# Binder substitutions against a MoaD/ThiS family protein

The target is a MoaD/ThiS family protein from a Chloroflexota bacterium.

Target sequence: MDISIQLDEPAWRMVGQKKISVRLDAESATLADVISELTKRFAALDAELRGHTGDFIPYSLFLNDEQVRWSEIARAPVHDGDRVRVILPIAGG

Starting binder sequence: SSIFEDFAIALYKVVKESAKNGNSDVDKILEDFKKKNPELFKEYVRRVREVSGIVDEEEIIEKIKKQMRQYIEVYLEGKEEEEEQ

Modelled complex:
């Protein structure tokens, strides 16, 4: 299945692209699997998206038009063609 | 769960409902949000000051309005994709 990811600033500047396609070779997958594949490909994003310890605000996650808590990503099923948006609530620029 | 995540979820709910009704006026939407979530708004502003060092509440409000405009785009883009299928 193919999942599209749209990154907000400053995350997309870290990897040089606003849109990323993730291919998962499973018939069933979760948002956690998508995020894991993304951060495996771009290791610097793991700390960035989660807000770093204590000093930064974590990104908001959207699966299509529905917001998903970070604590719930392992229970959020994804399907072929789904879009994940990763938005920083307090954007600097 | 964090205050930042709780705020973002509550904010998107209000934004999404307003956009469904054809209202994308972020000033009016924020006024409605503050009426429905007065303590959450107050706590969010306090925590943003602590974490970011931003003292001016107006600067925090402008960042909230930017966030709301992004959330409106999330909803509208999702709706456009459904209609195109």
């Amino acid at each position: 299945m193919d999942i599209s990811i749209q990154l907000d600033e400053p995350a997309w500047r870290m990897v040089g692209q606003k849109k990323i396609s993730v291919r998962l070779d499973a018939e069933s997958a979760t948002l956690a699997d998508v995020i894991s594949e993304l951060t495996k490909r771009f290791a610097a994003l793991d700390a960035e998206l989660r807000g770093h310890t204590g000093d930064f605000i974590p990104y908001s996650l959207f699966l299509n038009d529905e917001q998903v808590r970070w604590s719930e990503i392992a229970r959020a099923p994804v399907h072929d063609g789904d879009r994940v948006r990763v938005i920083l609530p307090i954007a600097g620029g | 769960s964090s205050i930042f995540e709780d705020f973002a979820i509550a904010l998107y709910k209000v934004v999404k409902e307003s956009a469904k009704n054809g209202n994308s006026d972020v000033d009016k939407i924020l006024e409605d949000f503050k009426k429905k979530n007065p303590e959450l708004f107050k706590e969010y502003v306090r925590r943003v000051r602590e974490v970011s060092g931003i003292v001016d509440e107006e600067e925090i409000i402008e960042k909230i309005k930017k966030q709301m405009r992004q959330y409106i785009e999330v909803y509208l883009e999702g709706k456009e994709e459904e209609e195109e299928q």

Every structure here is computed, and every verdict on binding comes from a model's score of the predicted interface, not from a measurement.

## S1E and E5S

The first mutant changes two residues near the binder's N-terminus. S1, in the leading loop, only grazes the target's R69. E5, on helix 1, does much more: it packs on target R69, forms a salt bridge with it, and hydrogen-bonds to the backbone of target W70.

The mutant scores below the starting design, which remains the current lead. E1 takes up a salt bridge with target R69 and hydrogen bonds to target S71, while S5 keeps only slight contact with target P58 and R69. Binder F4 gains target F56, but V48 loses I90. Probably a charge at the chain's end does not fully replace E5, whose bond to W70 disappears, though the two substitutions are not separated.

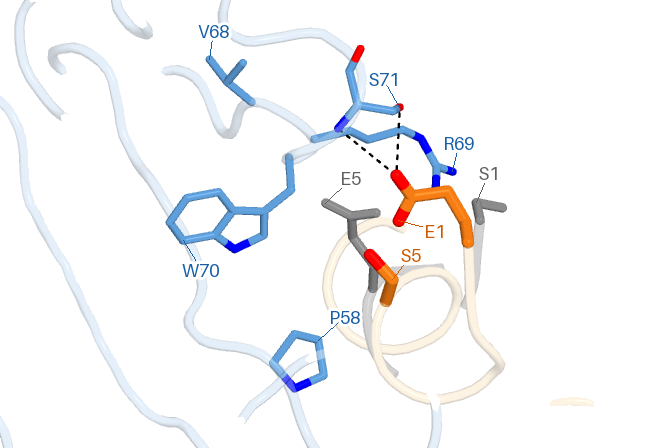
Close-up of S1E and E5S near target residues P58, V68, R69, W70 and S71, with the old side chains gray, the new ones orange and the target's residues blue. The close-ups each come from a single predicted structure, whose polar contacts are dashed; only those that persist from model to model count as bonds in the text.

## E5R and K66V

Helix 1 residue E5 is again the one with the salt bridge to target R69 and the hydrogen bond to the W70 backbone. K66, on helix 4, makes only light contact with target A91 and G93. Here E5 becomes arginine and K66 becomes valine.

The predicted effect is strongly negative, and the current lead stands. The model gives no dependable placement for this mutant, so its new contacts cannot be read. A likely contributor is charge: R5 would bring a positive side chain to a spot where the target already presents positive R69. The share owed to K66V is unknown.

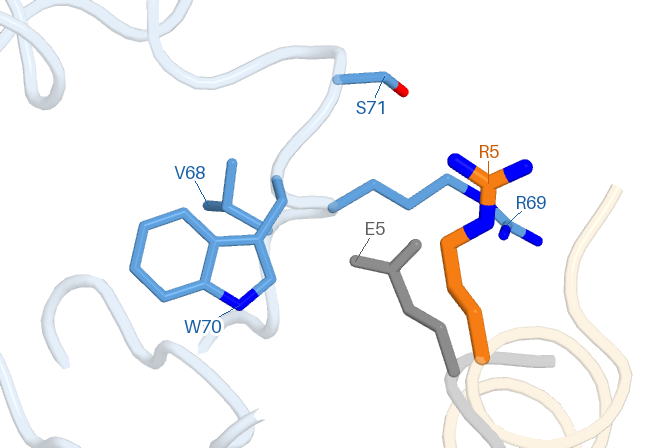
Close-up of E5R, laid onto the earlier design's pose, with target residues V68, R69, W70 and S71.

## I9V, D56T and Q67M

I9 on helix 1 packs on target Q67 and R69. Binder Q67, on helix 4, packs on target P89. D56 sits in a loop and has no lasting contact with the target. The substitutions are I9V, D56T and Q67M.

This mutant scores level with the current lead, which is kept. V9 still packs on target Q67 and R69, M67 still packs on P89, and T56 remains uninvolved. The likely reason is that valine is a slightly smaller version of the same greasy side chain, and methionine is about as long as glutamine, so the packing survives.

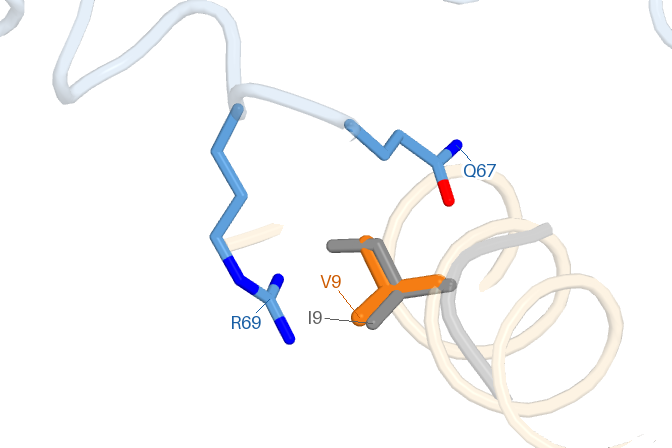
Close-up of I9V beside target residues Q67 and R69.

## Y71L and V74Q

Two helix 4 residues change together. Y71 hydrogen-bonds to target S60 and packs on F62; V74 packs on target F62 and R85. Leucine replaces the first and glutamine the second.

The mutant scores far below the current lead, which does not change. Its binding pose is too uncertain to yield contacts. Y71L removes both the aromatic ring and the hydroxyl group, while V74Q puts a polar side chain against F62, so a weaker hydrophobic patch is the plausible cause. Which substitution costs more is not resolved.

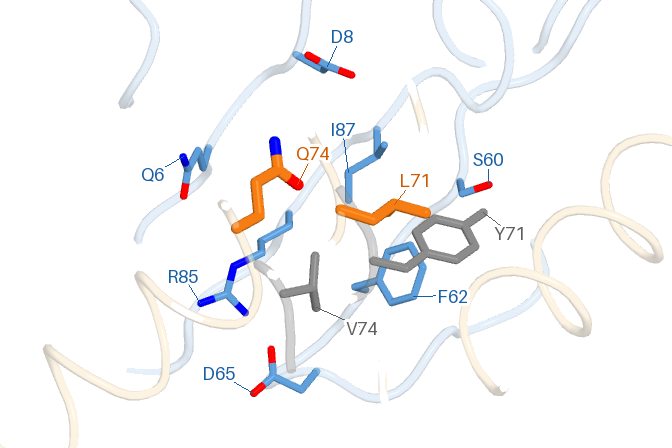
Close-up of Y71L and V74Q with target residues Q6, D8, S60, F62, D65, R85 and I87.

## S2N and G78Y

S2, in the N-terminal loop, lightly touches target P58. G78, toward the end of helix 4, has no side chain beyond a hydrogen and only brushes target R85. The mutant carries S2N and G78Y.

It scores above the current lead and replaces it, so both substitutions are carried forward. N2 now packs on target P58, and Y78 packs on N64 and D65. Elsewhere, binder K16 gains a hydrogen bond to the D65 backbone and V48 moves from target I90 to A91, while Q70 gives up its hydrogen bond to D8. E82 no longer sits close to like-charged D65. The gain probably owes something to the added size at 78, where glycine left surface unused, but S2N may share it.

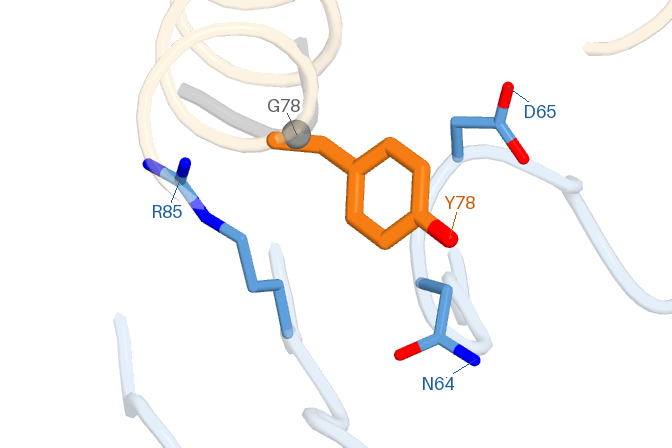
Close-up of G78Y with target residues N64, D65 and R85.

## V15A and E80R

Neither residue has a steady contact with the target: V15 lies on helix 1 and E80 on helix 4. One substitution trims a greasy side chain, and the other reverses a charge.

The predicted effect is neutral, and the current lead is retained. A15 and R80 also stay clear of the target, although binder Y75 now packs on D65. Positions without direct contact probably have little influence on the interface, even when their charge changes.

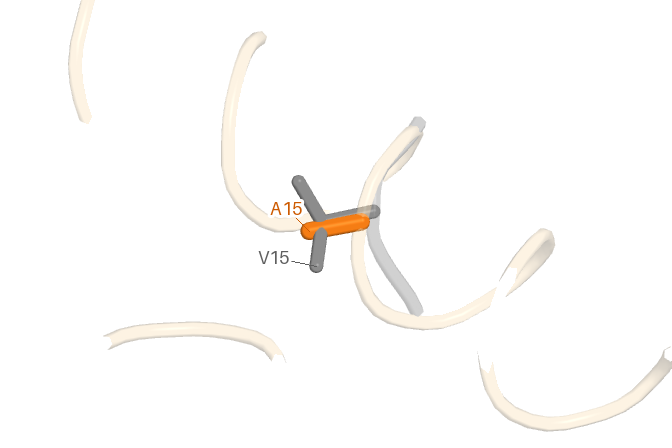
Close-up of V15A, with no target residue close enough to be drawn.

## E5S, K63R and Y78R

This mutant alters three contacting residues. E5 holds target R69 by a salt bridge and the W70 backbone by a hydrogen bond. On helix 4, K63 packs on target I90, and Y78 packs on N64 and D65.

With serine at 5 and arginine at 63 and 78, the score falls far below that of the current lead, which stays in place. No reliable pose comes back, so the fate of each contact is unknown. S5 is short and uncharged and cannot form a salt bridge with R69, which may explain part of the loss. The two arginines cannot be judged separately.

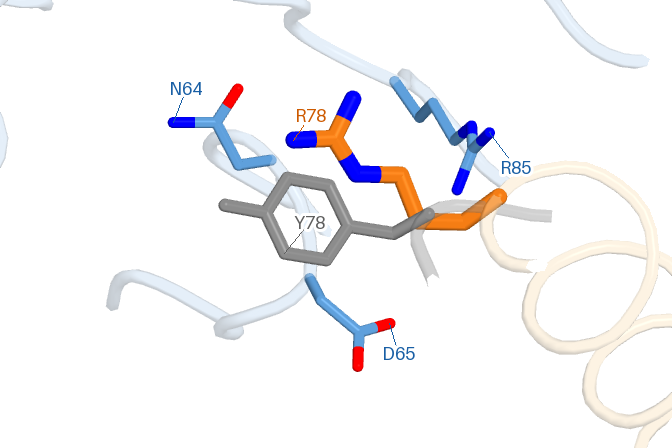
Close-up of Y78R with target residues N64, D65 and R85.

## E5K and K16F

Two charged residues on helix 1 change. E5 pairs with positive target R69 and reaches the W70 backbone. K16 pairs with negative target D65 and E66 and hydrogen-bonds to the D65 backbone. The substitutions are E5K and K16F.

The predicted effect is strongly negative; the current lead remains. The interface is not confidently modelled. K5 would set positive against positive, and F16 has no charge to offer the acidic pair, so lost charge matching is the likely theme. The pairing of edits hides which matters more.

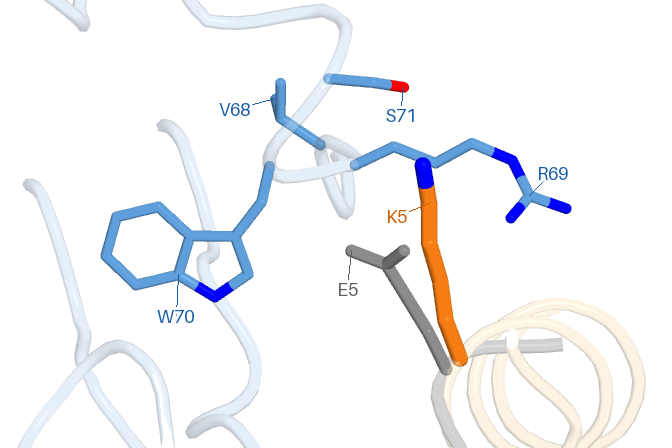
Close-up of E5K, laid onto the earlier design's pose, with target residues V68, R69, W70 and S71.

## F4L, I54A and V74W

F4 on helix 1 packs on target I57 and A91. V74 on helix 4 packs on F62 and R85. I54, in a loop, lacks steady contact. Leucine, alanine and tryptophan take the places of F4, I54 and V74.

The mutant scores below the current lead, so none of the three is kept. L4 retains I57 but not A91. W74 spreads over target F62, N64, D65 and R85, yet binder Y12 loses both its packing on D65 and its hydrogen bond to that residue's backbone. Q67 trades packing on P89 for a hydrogen bond to the L88 backbone, while K63 and Y75 gain contact with A91 and D65. Perhaps the bulky tryptophan disturbs its neighbors, but F4L also gives up contact.

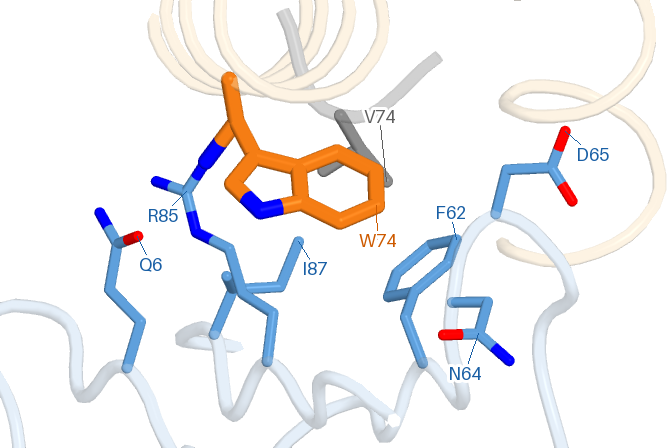
Close-up of V74W with target residues Q6, F62, N64, D65, R85 and I87.

## D6S and V74I

D6 on helix 1 makes a salt bridge with target R69. V74 packs on target F62 and R85. Serine and isoleucine replace them.

There is no meaningful change in score, and the current lead continues. S6 hydrogen-bonds to R69, and I74 adds target I87 to the contacts valine had. Q70 gains contacts with D8 and I87, while Y71 loses its hydrogen bond to S60 and V48 loses A91. The balance is plausible: S6 keeps a polar link to R69, and isoleucine remains hydrophobic. A small gain at one site could still be masking a small loss at the other.

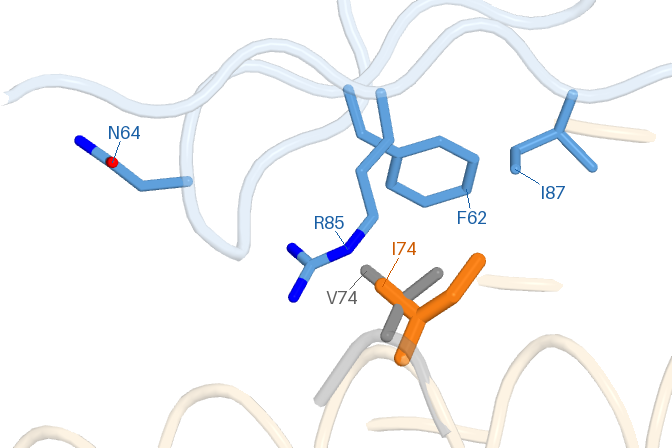
Close-up of V74I with target residues F62, N64, R85 and I87.

## K16E and E77S

K16 on helix 1 bridges to target D65 and E66 and hydrogen-bonds to the D65 backbone. E77 on helix 4 has a salt bridge with target R85. This mutant reverses the first charge and removes the second.

It scores far below the current lead, which is unchanged. Again the pose is too doubtful for a contact reading. E16 would face two acidic target residues with a third negative charge, and S77 could no longer pair with R85. Both changes work against the target's charge pattern, a likely reason for the fall.

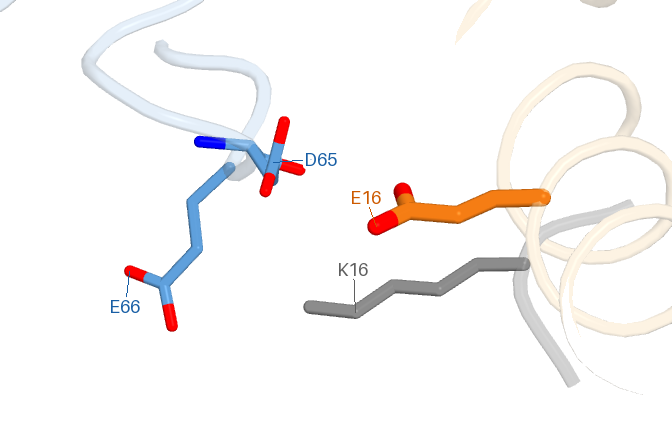
Close-up of K16E with target residues D65 and E66.

## I9F, Y75E and E77I

I9 packs on target Q67 and R69; Y75, on helix 4, lightly touches D65; E77 holds R85 through a salt bridge. They become phenylalanine, glutamate and isoleucine.

The predicted effect is strongly negative, and the current lead survives. F9 keeps target Q67 but loses R69. E75 sits near D65, negative beside negative, and I77 has no steady contact where E77 had its salt bridge. Y12 also stops packing on D65. Poorer charge matching on helix 4 probably contributes, with the role of I9F left open.

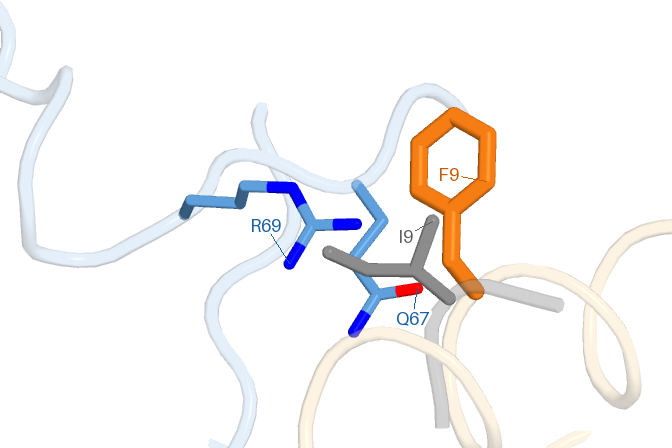
Close-up of I9F beside target residues Q67 and R69.

## E5Q and E81R

E5 has its familiar salt bridge with target R69 and hydrogen bond to the W70 backbone. E81, near the end of helix 4, packs on target R83 and forms a salt bridge with it. The substitutions are E5Q and E81R.

The mutant scores about even with the current lead, which is not replaced. Q5 still packs on R69 and still hydrogen-bonds to the W70 backbone. R81 packs on R83 despite the like charge. Nearby, the binder's A8 backbone hydrogen-bonds to target Q67, Y71 packs on S60, and E73 forms a salt bridge with R85; V48 loses A91. Glutamine's similar size and polarity may let it stand in for glutamate, with the new E73 bridge perhaps offsetting lost charge pairing.

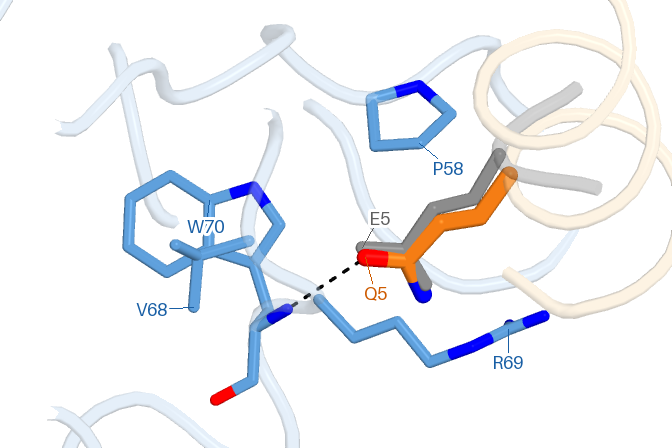
Close-up of E5Q with target residues P58, V68, R69 and W70.

## Y44D and Y78Q

Y44 on helix 3 grazes target A91. Y78, acquired earlier on helix 4, packs on target N64 and D65. Aspartate and glutamine are introduced.

The score rises above that of the current lead, and this mutant takes over with both substitutions. D44 has no steady contact. Q78 still packs on N64 and D65 and adds a hydrogen bond to R85. K63 and Q67 now pack on target A91, and Q70 gains a hydrogen bond to the L88 backbone, while V48 loses A91 and E77 loses its salt bridge with R85. Q78's polar side chain may help by bonding to R85, but Y44D is not tested alone.

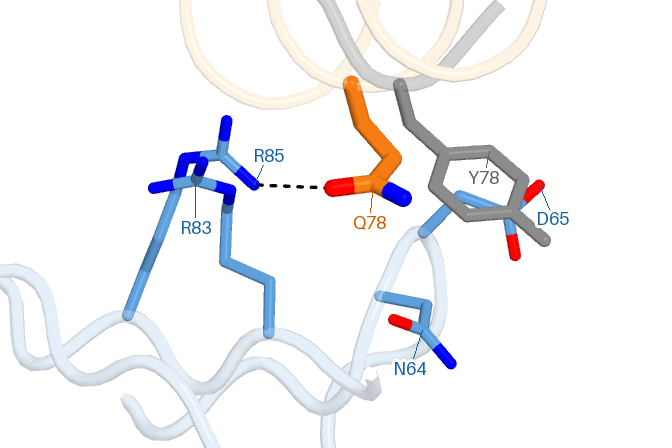
Close-up of Y78Q with target residues N64, D65, R83 and R85.

## K63R, Q70M and Y75R

All three sites lie on helix 4. K63 packs on target A91. Q70 packs on I90 and hydrogen-bonds to the backbones of L88 and I90. Y75 packs on D65. Arginine enters at 63 and 75, methionine at 70.

The mutant scores far below the current lead, which holds. The prediction does not settle on a credible interface. Methionine is a poor hydrogen-bonding partner, so losing Q70's links to the target backbone is a reasonable suspect; the arginines may also matter.

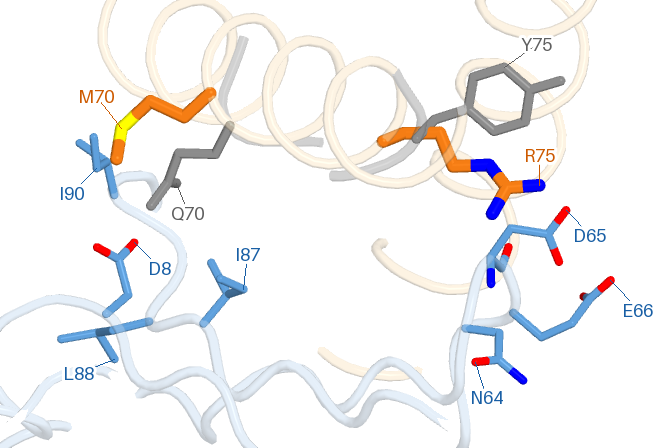
Close-up of Q70M and Y75R, laid onto the earlier design's pose, with target residues D8, N64, D65, E66, I87, L88 and I90.

## K16R, V51I and Q78Y

K16 bridges to target D65 and E66 and hydrogen-bonds to the D65 backbone. V51 on helix 3 has no steady contact in the current lead. Q78 packs on N64 and D65 and hydrogen-bonds to R85. Here K16 becomes arginine, V51 becomes isoleucine, and tyrosine returns at 78.

The predicted effect is positive, and all three substitutions enter the new current lead. R16 keeps the D65 backbone bond and the E66 salt bridge, though not the one with D65. I51 packs on target I57, and Y78 packs on N64, D65 and R83. E5 adds contact with P58 and W70, and E77 regains its salt bridge with R85, while K79 loses D65. Isoleucine's extra bulk probably helps it reach I57, but the gain belongs to the set.

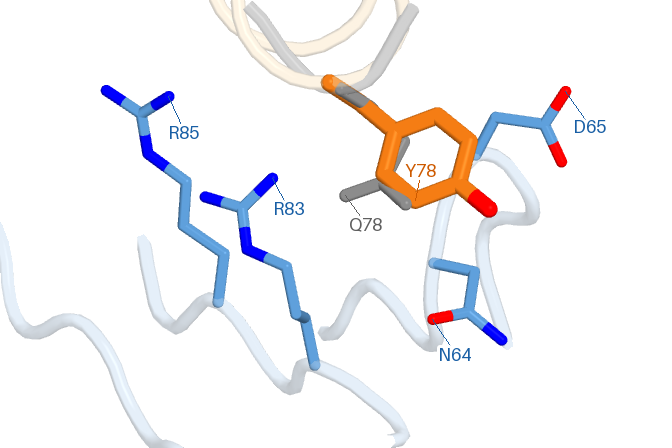
Close-up of Q78Y with target residues N64, D65, R83 and R85.

## D6E and Y78R

D6 forms a salt bridge with target R69, and Y78 packs on target N64, D65 and R83. The mutant lengthens the acid at 6 and places arginine at 78.

It scores far below the current lead, and neither substitution is retained. The contacts cannot be assigned with confidence. R78 would add positive charge near target R83 and R85, a likely problem even with acidic D65 nearby. D6E preserves the charge but changes the length, and its own effect stays unknown.

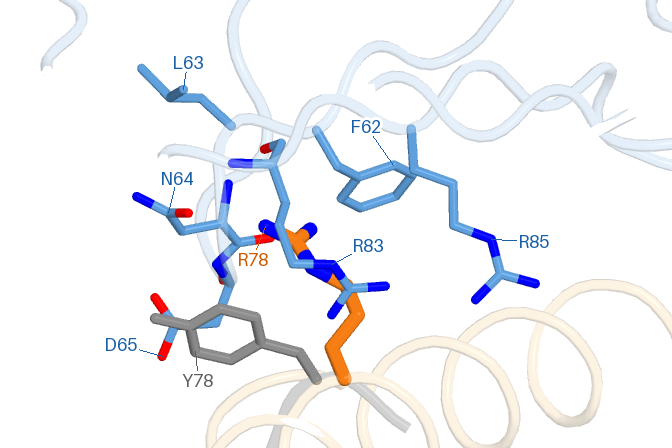
Close-up of Y78R, laid onto the earlier design's pose, with target residues F62, L63, N64, D65, R83 and R85.

## The best design

The overall best is the mutant that brought in K16R, V51I and Q78Y. Relative to the starting design it carries S2N, K16R, Y44D, V51I and G78Y, and it scores far above that design, with a confidently predicted interface.

Final binder sequence: SNIFEDFAIALYKVVRESAKNGNSDVDKILEDFKKKNPELFKEDVRRVREISGIVDEEEIIEKIKKQMRQYIEVYLEYKEEEEEQ

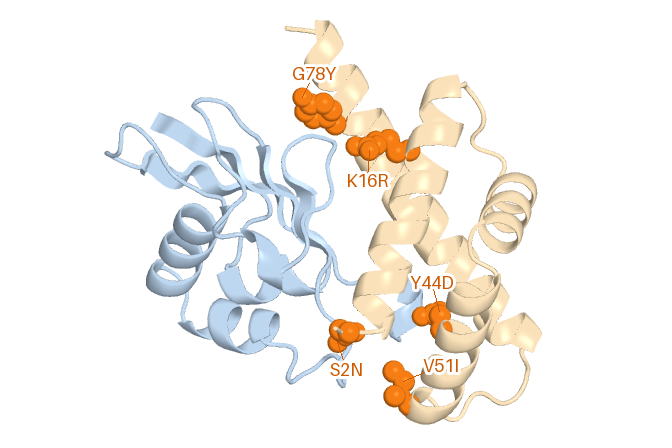
The whole final complex, with the target pale blue, the binder pale orange, and the side chains that differ from the start shown as orange spheres.

## What this target wants from a binder

The predictions favor a binder that matches the target's charges around a hydrophobic center. On helix 1, position 5 faces target R69 and the W70 backbone. Glutamate suits it, and glutamine is tolerated alongside E81R. Serine, lysine and arginine appear only in mutants that score lower, so a short or positive side chain is best avoided. Position 6 also meets R69; aspartate works, and serine is tolerated alongside V74I. Position 16 faces target D65 and E66 and favors lysine or arginine over glutamate or phenylalanine, though each of those was tried with a partner.

The center needs greasy and aromatic side chains. Y71 serves S60 and F62, and valine or isoleucine at 74 fits beside F62. Glutamine and tryptophan at 74 occur only in lower-scoring combinations. Isoleucine or valine is suitable at 9, and F4 and I51 offer hydrophobic contact to I57.

Further along helix 4, Q70 is worth keeping for its bonds to the L88 and I90 backbones, and E77 for its pairing with R85. Position 78 accepts tyrosine or glutamine, both seen in improving sets, whereas arginine falls far short in both of its combinations. At 75, tyrosine is the safer choice, since glutamate and arginine each appear in a much poorer mutant.

Sites without target contact, such as 15 and 80, appear freer to vary. Because nearly every result comes from combined substitutions, these preferences are strongest where several mutants agree, as at 5, 16 and 78, and more tentative elsewhere.